The starting design was a 63-residue helical minibinder set against a SiaC family regulatory phosphoprotein domain-containing protein from Desulfuromonadia.

Target sequence: MRTLDIVQSQSTPQIRYDHQEHVLRISGESYPENSFEFYAPVTAWVKEHLAEENRLRLDIDVSYMNSSSTKCMLDLLDILEEAHQKGGAIDIIWRYDKDNPRSLDLAEEFKEEVSCTFSIVTLDQSR

Starting binder sequence: SERRVQLILKMLVLDGPTVRQQDVVVQELVAQMSPEDQVLMRKRWAPLRARLVARYGEDGIPQ

Predicted structure:
Amino acid sequence: MRTLDIVQSQSTPQIRYDHQEHVLRISGESYPENSFEFYAPVTAWVKEHLAEENRLRLDIDVSYMNSSSTKCMLDLLDILEEAHQKGGAIDIIWRYDKDNPRSLDLAEEFKEEVSCTFSIVTLDQSR
Amino acid sequence: SERRVQLILKMLVLDGPTVRQQDVVVQELVAQMSPEDQVLMRKRWAPLRARLVARYGEDGIPQ
């Protein structure tokens, strides 16, 4: 069983894999000083997970991303899209606060980068 | 790709640091991109940087 549990900080999201529900949860704000260093273990985990189990759900509640985190998320989405194109069961839920239109705009931009299921919902949904 | 470079630059300008600090971030981003995306990133950053410098200076914070 491969674990991933990164504790939230002021500048970095919580990132935790829920083994019970088979979902990778990402929540908080993302503006680490070195986004590539912060996200490297996440990217590695996702690649290893998909090599063992051709399915992954993501549950994203990120209110802000800086430019380098955005690049890291795009790289992550590429990995997920490749798995989807190979028949993997990939499902992404992006949650946003209705009072945060920038988060919605960002989610819509990311949705354009994949063909897998990508649902954009308000924080009041699915709770 | 063009969409991705534009998204990254949009987020960079929204970050709100000085143009001088944005230059540093661009170099860090470019180091993580394919050769093709590096060329595109530099091509799109140059005119945007010039407009920001003209309006705010290298040490002003874009509004």
């Amino acid at each position: 069983m491969r674990t991933l549990d990164i504790v939230q900080s002021q500048s970095t999201p919580q990132i935790r894999y829920d083994h019970q529900e088979h979902v990778l949860r990402i929540s908080g704000e993302s503006y680490p000083e070195n986004s590539f260093e912060f996200y490297a273990p996440v990217t590695a985990w996702v690649k290893e997970h998909l090599a063992e189990e051709n399915r992954l759900r993501l549950d994203i509640d990120v209110s802000y991303m800086n430019s380098s985190s955005t690049k890291c998320m795009l790289d992550l989405l590429d990995i997920l899209e490749e798995a989807h194109q190979k028949g993997g069961a990939i499902d992404i839920i992006w949650r946003y606060d209705k009072d945060n239109p920038r988060s919605l705009d960002l989610a819509e931009e990311f949705k354009e980068e994949v063909s897998c299921t990508f649902s954009i919902v308000t924080l009041d949904q699915s709770r | 790709s063009e969409r991705r470079v534009q998204l990254i630059l949009k987020m960079l300008v929204l970050d709100g640091p000085t143009v001088r600090q944005q230059d540093v971030v661009v170099q860090e981003l470019v180091a993580q991109m394919s050769p093709e995306d590096q060329v595109l990133m530099r091509k799109r950053w140059a005119p945007l940087r010039a407009r920001l410098v003209a309006r705010y200076g290298e040490d002003g914070i874009p509004q």

All structures and binding outcomes described here were computed, and none was measured.

The binder's first helix supplied most of the interface. At one end, Arg3 formed a salt bridge with target Glu113, and Arg4 paired with target Asp78 and Glu113. In the middle, Leu7, Ile8 and Met11 lay against target Ser67, Thr70, Lys71, Leu74 and Glu109. Farther along, Leu14 met target Arg102, while Asp15 hydrogen-bonded to target Tyr64 and the backbone of Ser67. Leu29 and Gln32 of the second helix, with Met33 in the following loop, covered target Phe36, Ser67, Ser68 and Lys71. Each new design was made from, and compared with, the best so far, called the baseline.

The first design carried Met11→Gln, and predicted binding was essentially unchanged. Glutamine kept methionine's packing against target Ser67 and Thr70 and added a hydrogen bond to the backbone of target Met65. Nearby, binder Asp15 switched a hydrogen bond from target Tyr64 to Asn66. The rearranged polar contacts apparently offered no net advantage, and methionine stayed.

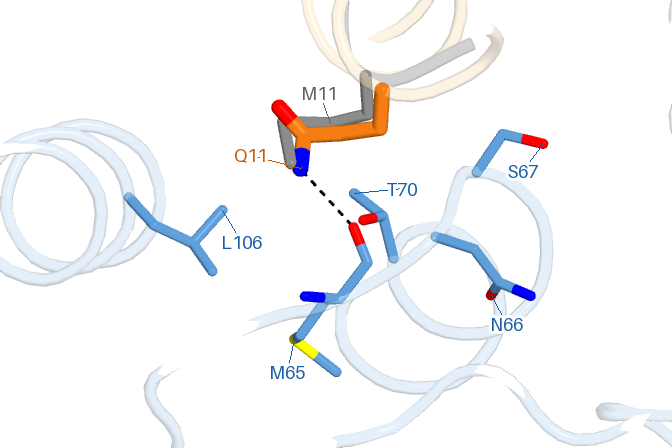
Met11→Gln near target Met65, Ser67 and Thr70, with the old side chain in gray, the new one in orange and target residues in blue. In every panel, a dashed line is a polar contact in that particular model; the text follows the consensus of the predictions, so the two can differ.

With Arg3→Lys, predicted affinity decreased. Arginine had rested against target Glu112 while pairing with Glu113, whereas lysine formed a salt bridge with Glu112 alone. Since the charge was preserved, the loss suggests that arginine's longer reach and broad guanidinium group suited this pair of glutamates.

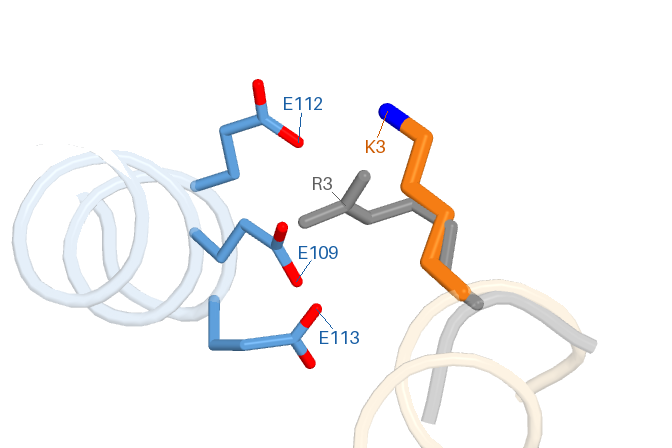
Arg3→Lys beside target Glu109, Glu112 and Glu113.

Leu7→Tyr/Gln32→Met came out far behind in the prediction. Leu7 had packed against target Thr70 and Glu109, and Gln32 against target Phe36, but the altered binder could not be placed reliably. A bulky tyrosine may have crowded the center of the interface, although its effect cannot be separated from that of the methionine.

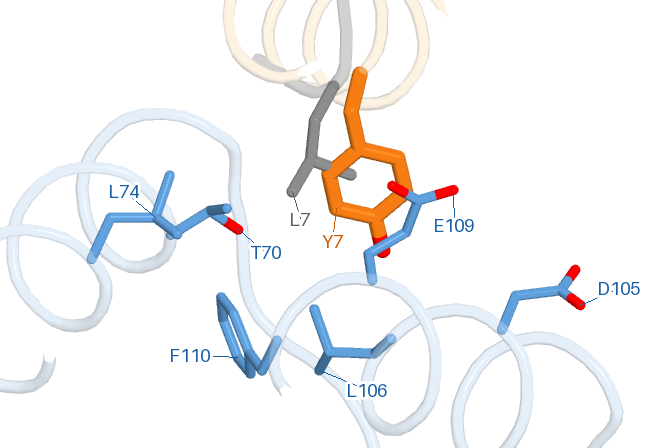
Leu7→Tyr among target Thr70, Leu74, Leu106, Glu109 and Phe110.

The Arg3→Met/Leu29→Val design was predicted to bind much more weakly. Methionine still lay against target Glu112 but had no charge with which to pair with Glu113. On the second helix, the shorter valine retained target Ser68 and Lys71 while losing Ser67. Either loss, or both, could have accounted for the decline.

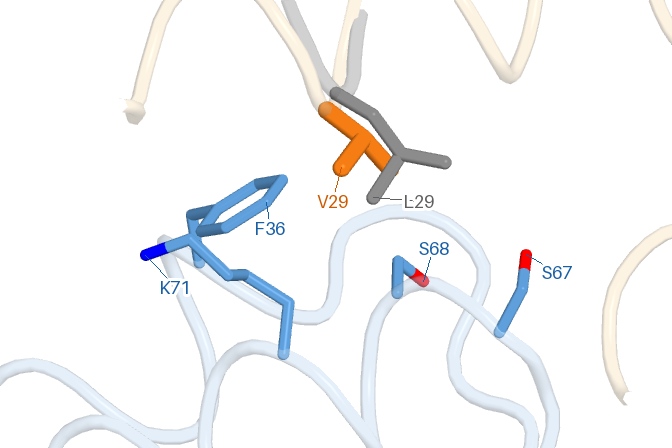
Leu29→Val with target Phe36, Ser67, Ser68 and Lys71.

Leu12→Lys was predicted to impair binding severely. This first-helix leucine had only grazed target Ser67, and the lysine design gave no dependable bound arrangement, so direct contacts explain little. Leucine may have supported the binder's own packing, or a charge may have been poorly tolerated so near the interface.

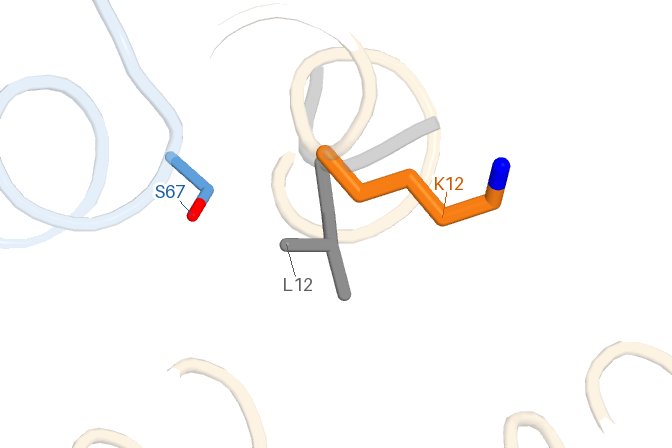
Leu12→Lys next to target Ser67.

Predicted affinity fell sharply with Arg3→Glu/Ile8→Val. The first substitution put a negative charge where arginine had faced target Glu112 and Glu113, and the second shortened a side chain that had packed against target Lys71 and Leu74. Repulsion and poorer packing are both plausible causes, but the modelled complex was too uncertain to show new contacts.

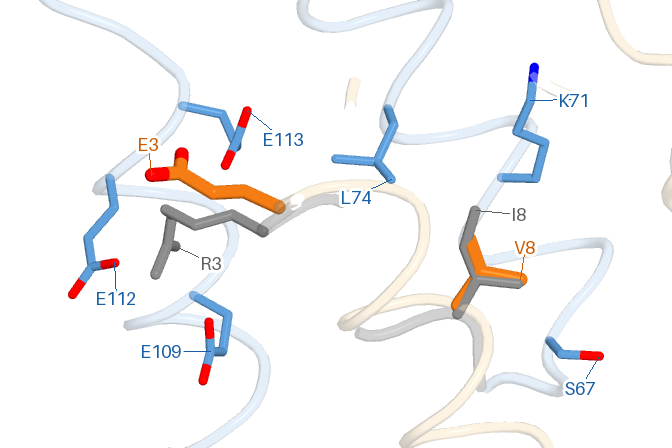
Arg3→Glu/Ile8→Val with target Lys71, Leu74, Glu112 and Glu113.

Val30→Leu came out ahead in the prediction. Neither side chain at this second-helix position made a persistent contact with the target, so the benefit was presumably indirect. Leucine favors helices more than the β-branched valine does and may have steadied the segment bearing Leu29 and Gln32. This design replaced the starting sequence as the baseline.

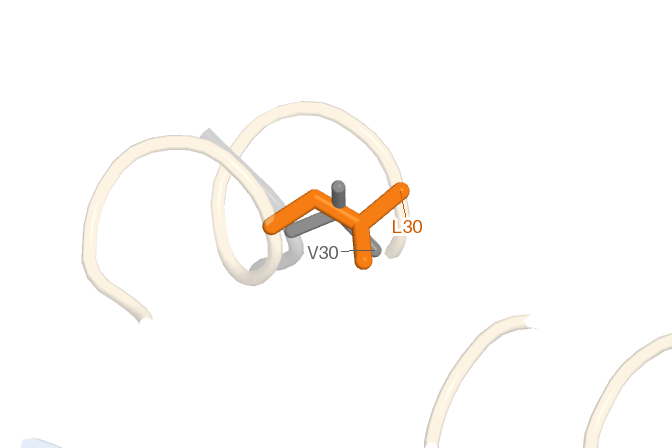
Val30→Leu, with no target residue close enough to be drawn.

On that baseline, Arg4→Val greatly reduced predicted binding. Arginine had packed against target Leu74 and formed salt bridges with Asp78 and Glu113, while valine merely brushed Leu74 and Glu113. Binder Gln32 also lost a backbone hydrogen bond with target Lys71. Some added packing elsewhere on the first helix evidently did not make up for removing a long, positive side chain from an acidic patch.

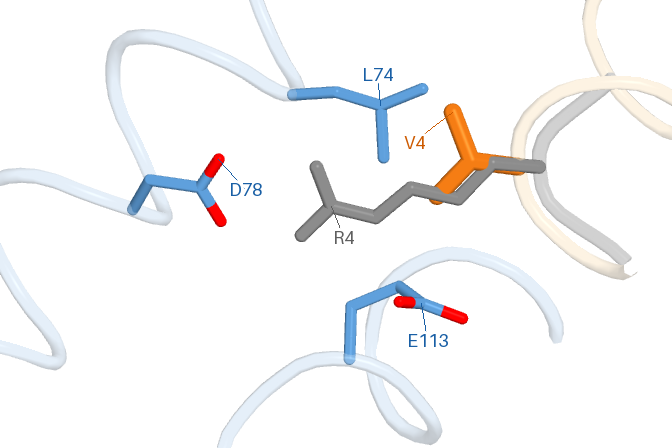
Arg4→Val facing target Leu74, Asp78 and Glu113.

The Arg4→Lys/Lys43→Glu design was predicted to bind more tightly. Lys4 kept the packing against target Leu74 and Glu113 and the salt bridge to Asp78, though not the one to Glu113. Binder Leu7 gained contact with target Leu74 and Phe110, and binder Lys10 paired with target Glu109. Position 43, on the third helix, had no lasting target contact before or after. The first helix may have settled more snugly, but neither substitution can be credited alone. Both were carried forward.

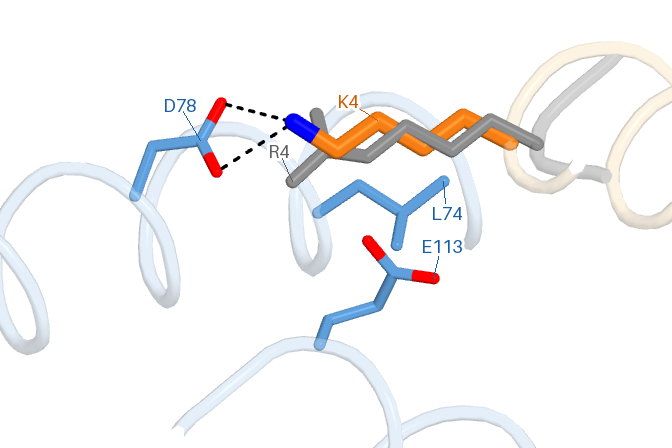
Arg4→Lys facing target Leu74, Asp78 and Glu113.

Predicted affinity increased with Pro17→Ile, in the loop after the first helix. Neither residue engaged the target consistently, and the design even lost a salt bridge from binder Arg3 to target Glu109 and the hydrogen bond from binder Asp15 to target Tyr64. The contacts therefore do not explain the gain, though releasing proline's backbone constraint may have helped the loop. Ile17 joined the baseline.

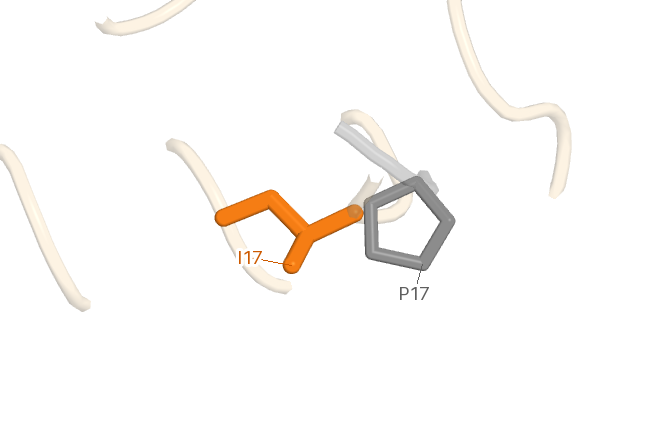
Pro17→Ile, with no target residue near enough to appear.

Arg3→Leu/Lys4→Met reduced predicted binding. Leu3 made only glancing contact with target Glu112 and Glu113, and Met4 retained only the packing against target Leu74. The salt bridges to target Glu113 and Asp78 both disappeared, consistent with hydrophobic side chains being poor partners for this acidic surface.

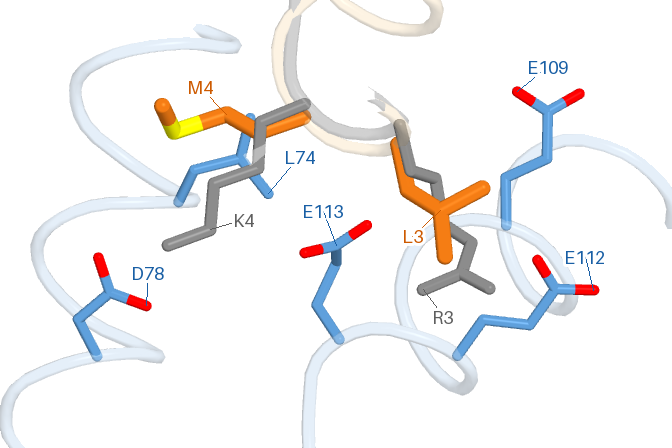
Arg3→Leu/Lys4→Met with target Leu74, Asp78, Glu112 and Glu113.

Asp15→Glu/Ala50→Glu came out about level with the baseline in the prediction. Aspartate had by now been packing against target Asn66 and hydrogen-bonding to both the backbone and the side chain of Ser67. Glutamate preserved these interactions, suggesting that the site could accommodate a longer carboxylate. Position 50, on the third helix, made no regular contact with the target in either form. Neither substitution was kept.

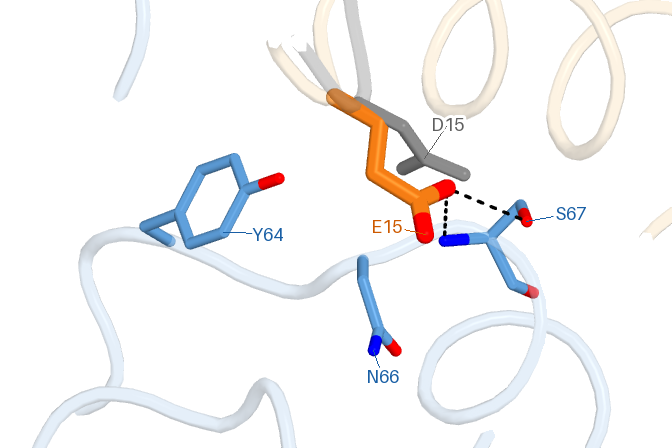
Asp15→Glu beside target Tyr64, Asn66 and Ser67.

With Lys4→Tyr/Glu28→Leu, the binder was predicted to bind far more weakly. Tyrosine packed against target Leu74, Asp78 and Glu113, but offered Asp78 a neutral hydrogen bond in place of a salt bridge. Position 28, on the second helix, only skimmed target Phe36 with either side chain. The lost positive charge is a likely cause, given the Arg4→Val result, although Leu28 may have contributed.

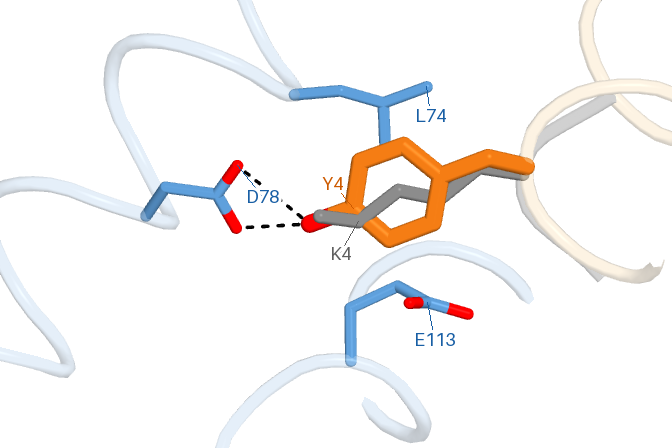
Lys4→Tyr facing target Leu74, Asp78 and Glu113.

Leu14→Gln left predicted binding about the same. In the baseline, leucine made only marginal contact with target Tyr64 and Arg102. Glutamine packed against Arg102 without evident benefit, as might be expected at the edge of an interface, and leucine was retained.

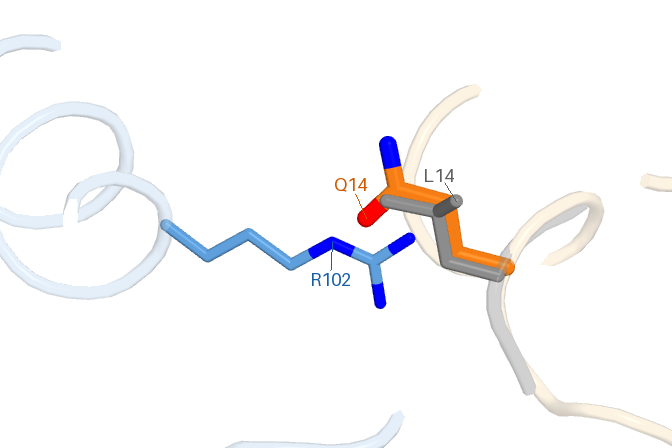
Leu14→Gln next to target Arg102.

Asp15→Thr/Met33→Asp caused a large decrease in predicted affinity. Threonine scarcely reached target Tyr64 and Ser67 and lost aspartate's hydrogen bonds to Ser67. In the loop, Asp33 replaced methionine's packing against target Lys71 with a salt bridge, while binder Gln32 lost its backbone hydrogen bond with that lysine. Whichever substitution mattered more, a new salt bridge was no guarantee of a better design.

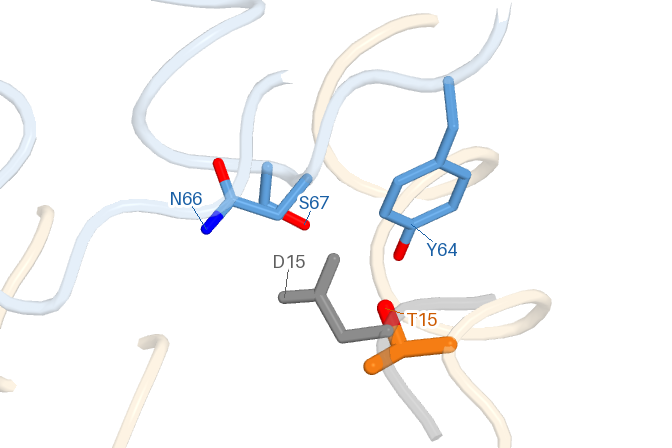
Asp15→Thr beside target Tyr64, Asn66 and Ser67.

The single substitution Asp15→Arg fell far behind the baseline in the prediction. Arginine lightly touched target Tyr64 and Asn66 and made no hydrogen bond to Ser67. Binder Leu12 also lost its packing against that serine, and Gln32 its hydrogen bond with target Lys71. A carboxylate can accept hydrogen bonds from a backbone amide and a serine hydroxyl, so arginine, a bulky donor, probably presented unsuitable chemistry.

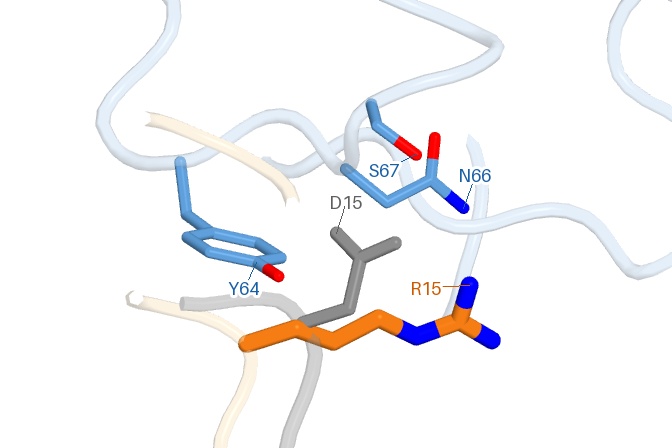
Asp15→Arg beside target Tyr64, Asn66 and Ser67.

Predicted affinity held roughly steady with Leu14→Val. Like leucine, valine hardly engaged target Tyr64 and Arg102. Together with the glutamine result, this suggested that the side chain at position 14 contributed little, and the baseline stood.

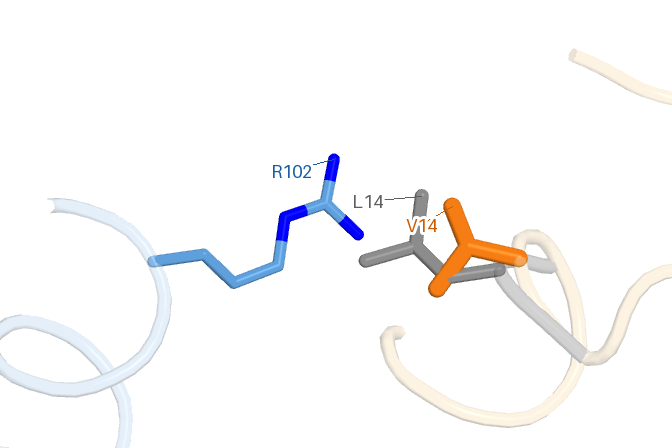
Leu14→Val next to target Arg102.

Asp15→Leu was predicted to impair binding greatly. Leucine still packed against target Asn66, but the hydrogen bonds to target Ser67 were gone, as was the contact between binder Leu12 and that serine. Because leucine resembles aspartate in branching but is nonpolar, the comparison points to the carboxylate as the important feature.

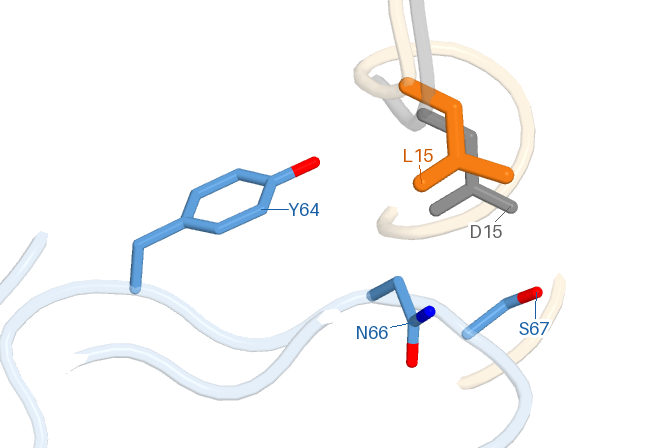
Asp15→Leu beside target Tyr64, Asn66 and Ser67.

The best design overall was Arg4→Lys/Pro17→Ile/Val30→Leu/Lys43→Glu. It came out far ahead of the starting design in the prediction, and its interface was modelled with confidence.

Final binder sequence: SERKVQLILKMLVLDGITVRQQDVVVQELLAQMSPEDQVLMRERWAPLRARLVARYGEDGIPQ

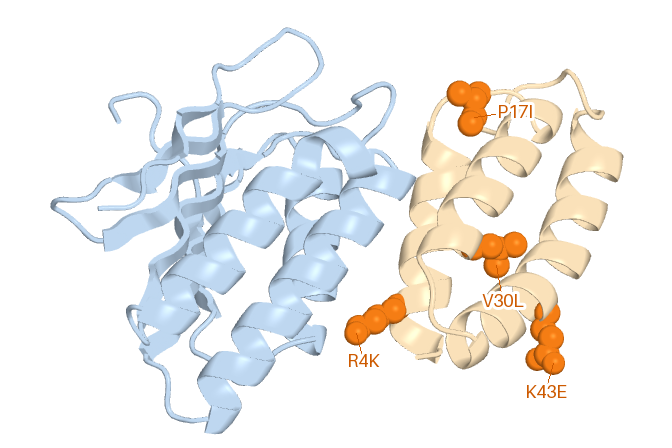
The whole final complex, with the target in pale blue, the binder in pale orange and the side chains that differ from the start as orange spheres.

For this target, the predictions favor a helix with a hydrophobic middle and oppositely charged ends. One end calls for long, positive side chains: arginine at position 3 for target Glu112 and Glu113, and lysine or arginine at position 4 for target Asp78, with Lys10 pairing with target Glu109 farther along. The other end calls for aspartate or glutamate at position 15 to hydrogen-bond with target Ser67. Between them, Leu7, Ile8 and Met11 cover the surface around target Thr70 and Leu74, while Leu29, Gln32 and Met33 extend the interface over target Phe36, Ser68 and Lys71. Position 11 also tolerates glutamine, and position 14 glutamine or valine.

The predictions disfavor removing the positive charge at position 4 or the carboxylate at 15, replacing Arg3 even with lysine, and putting lysine at 12. Enlarging Leu7 and shortening Ile8 or Leu29 also look risky, although these changes were made only in pairs. Away from the contact surface, the predictions favor isoleucine at 17 and leucine at 30, possibly because they help hold the contacting residues in place.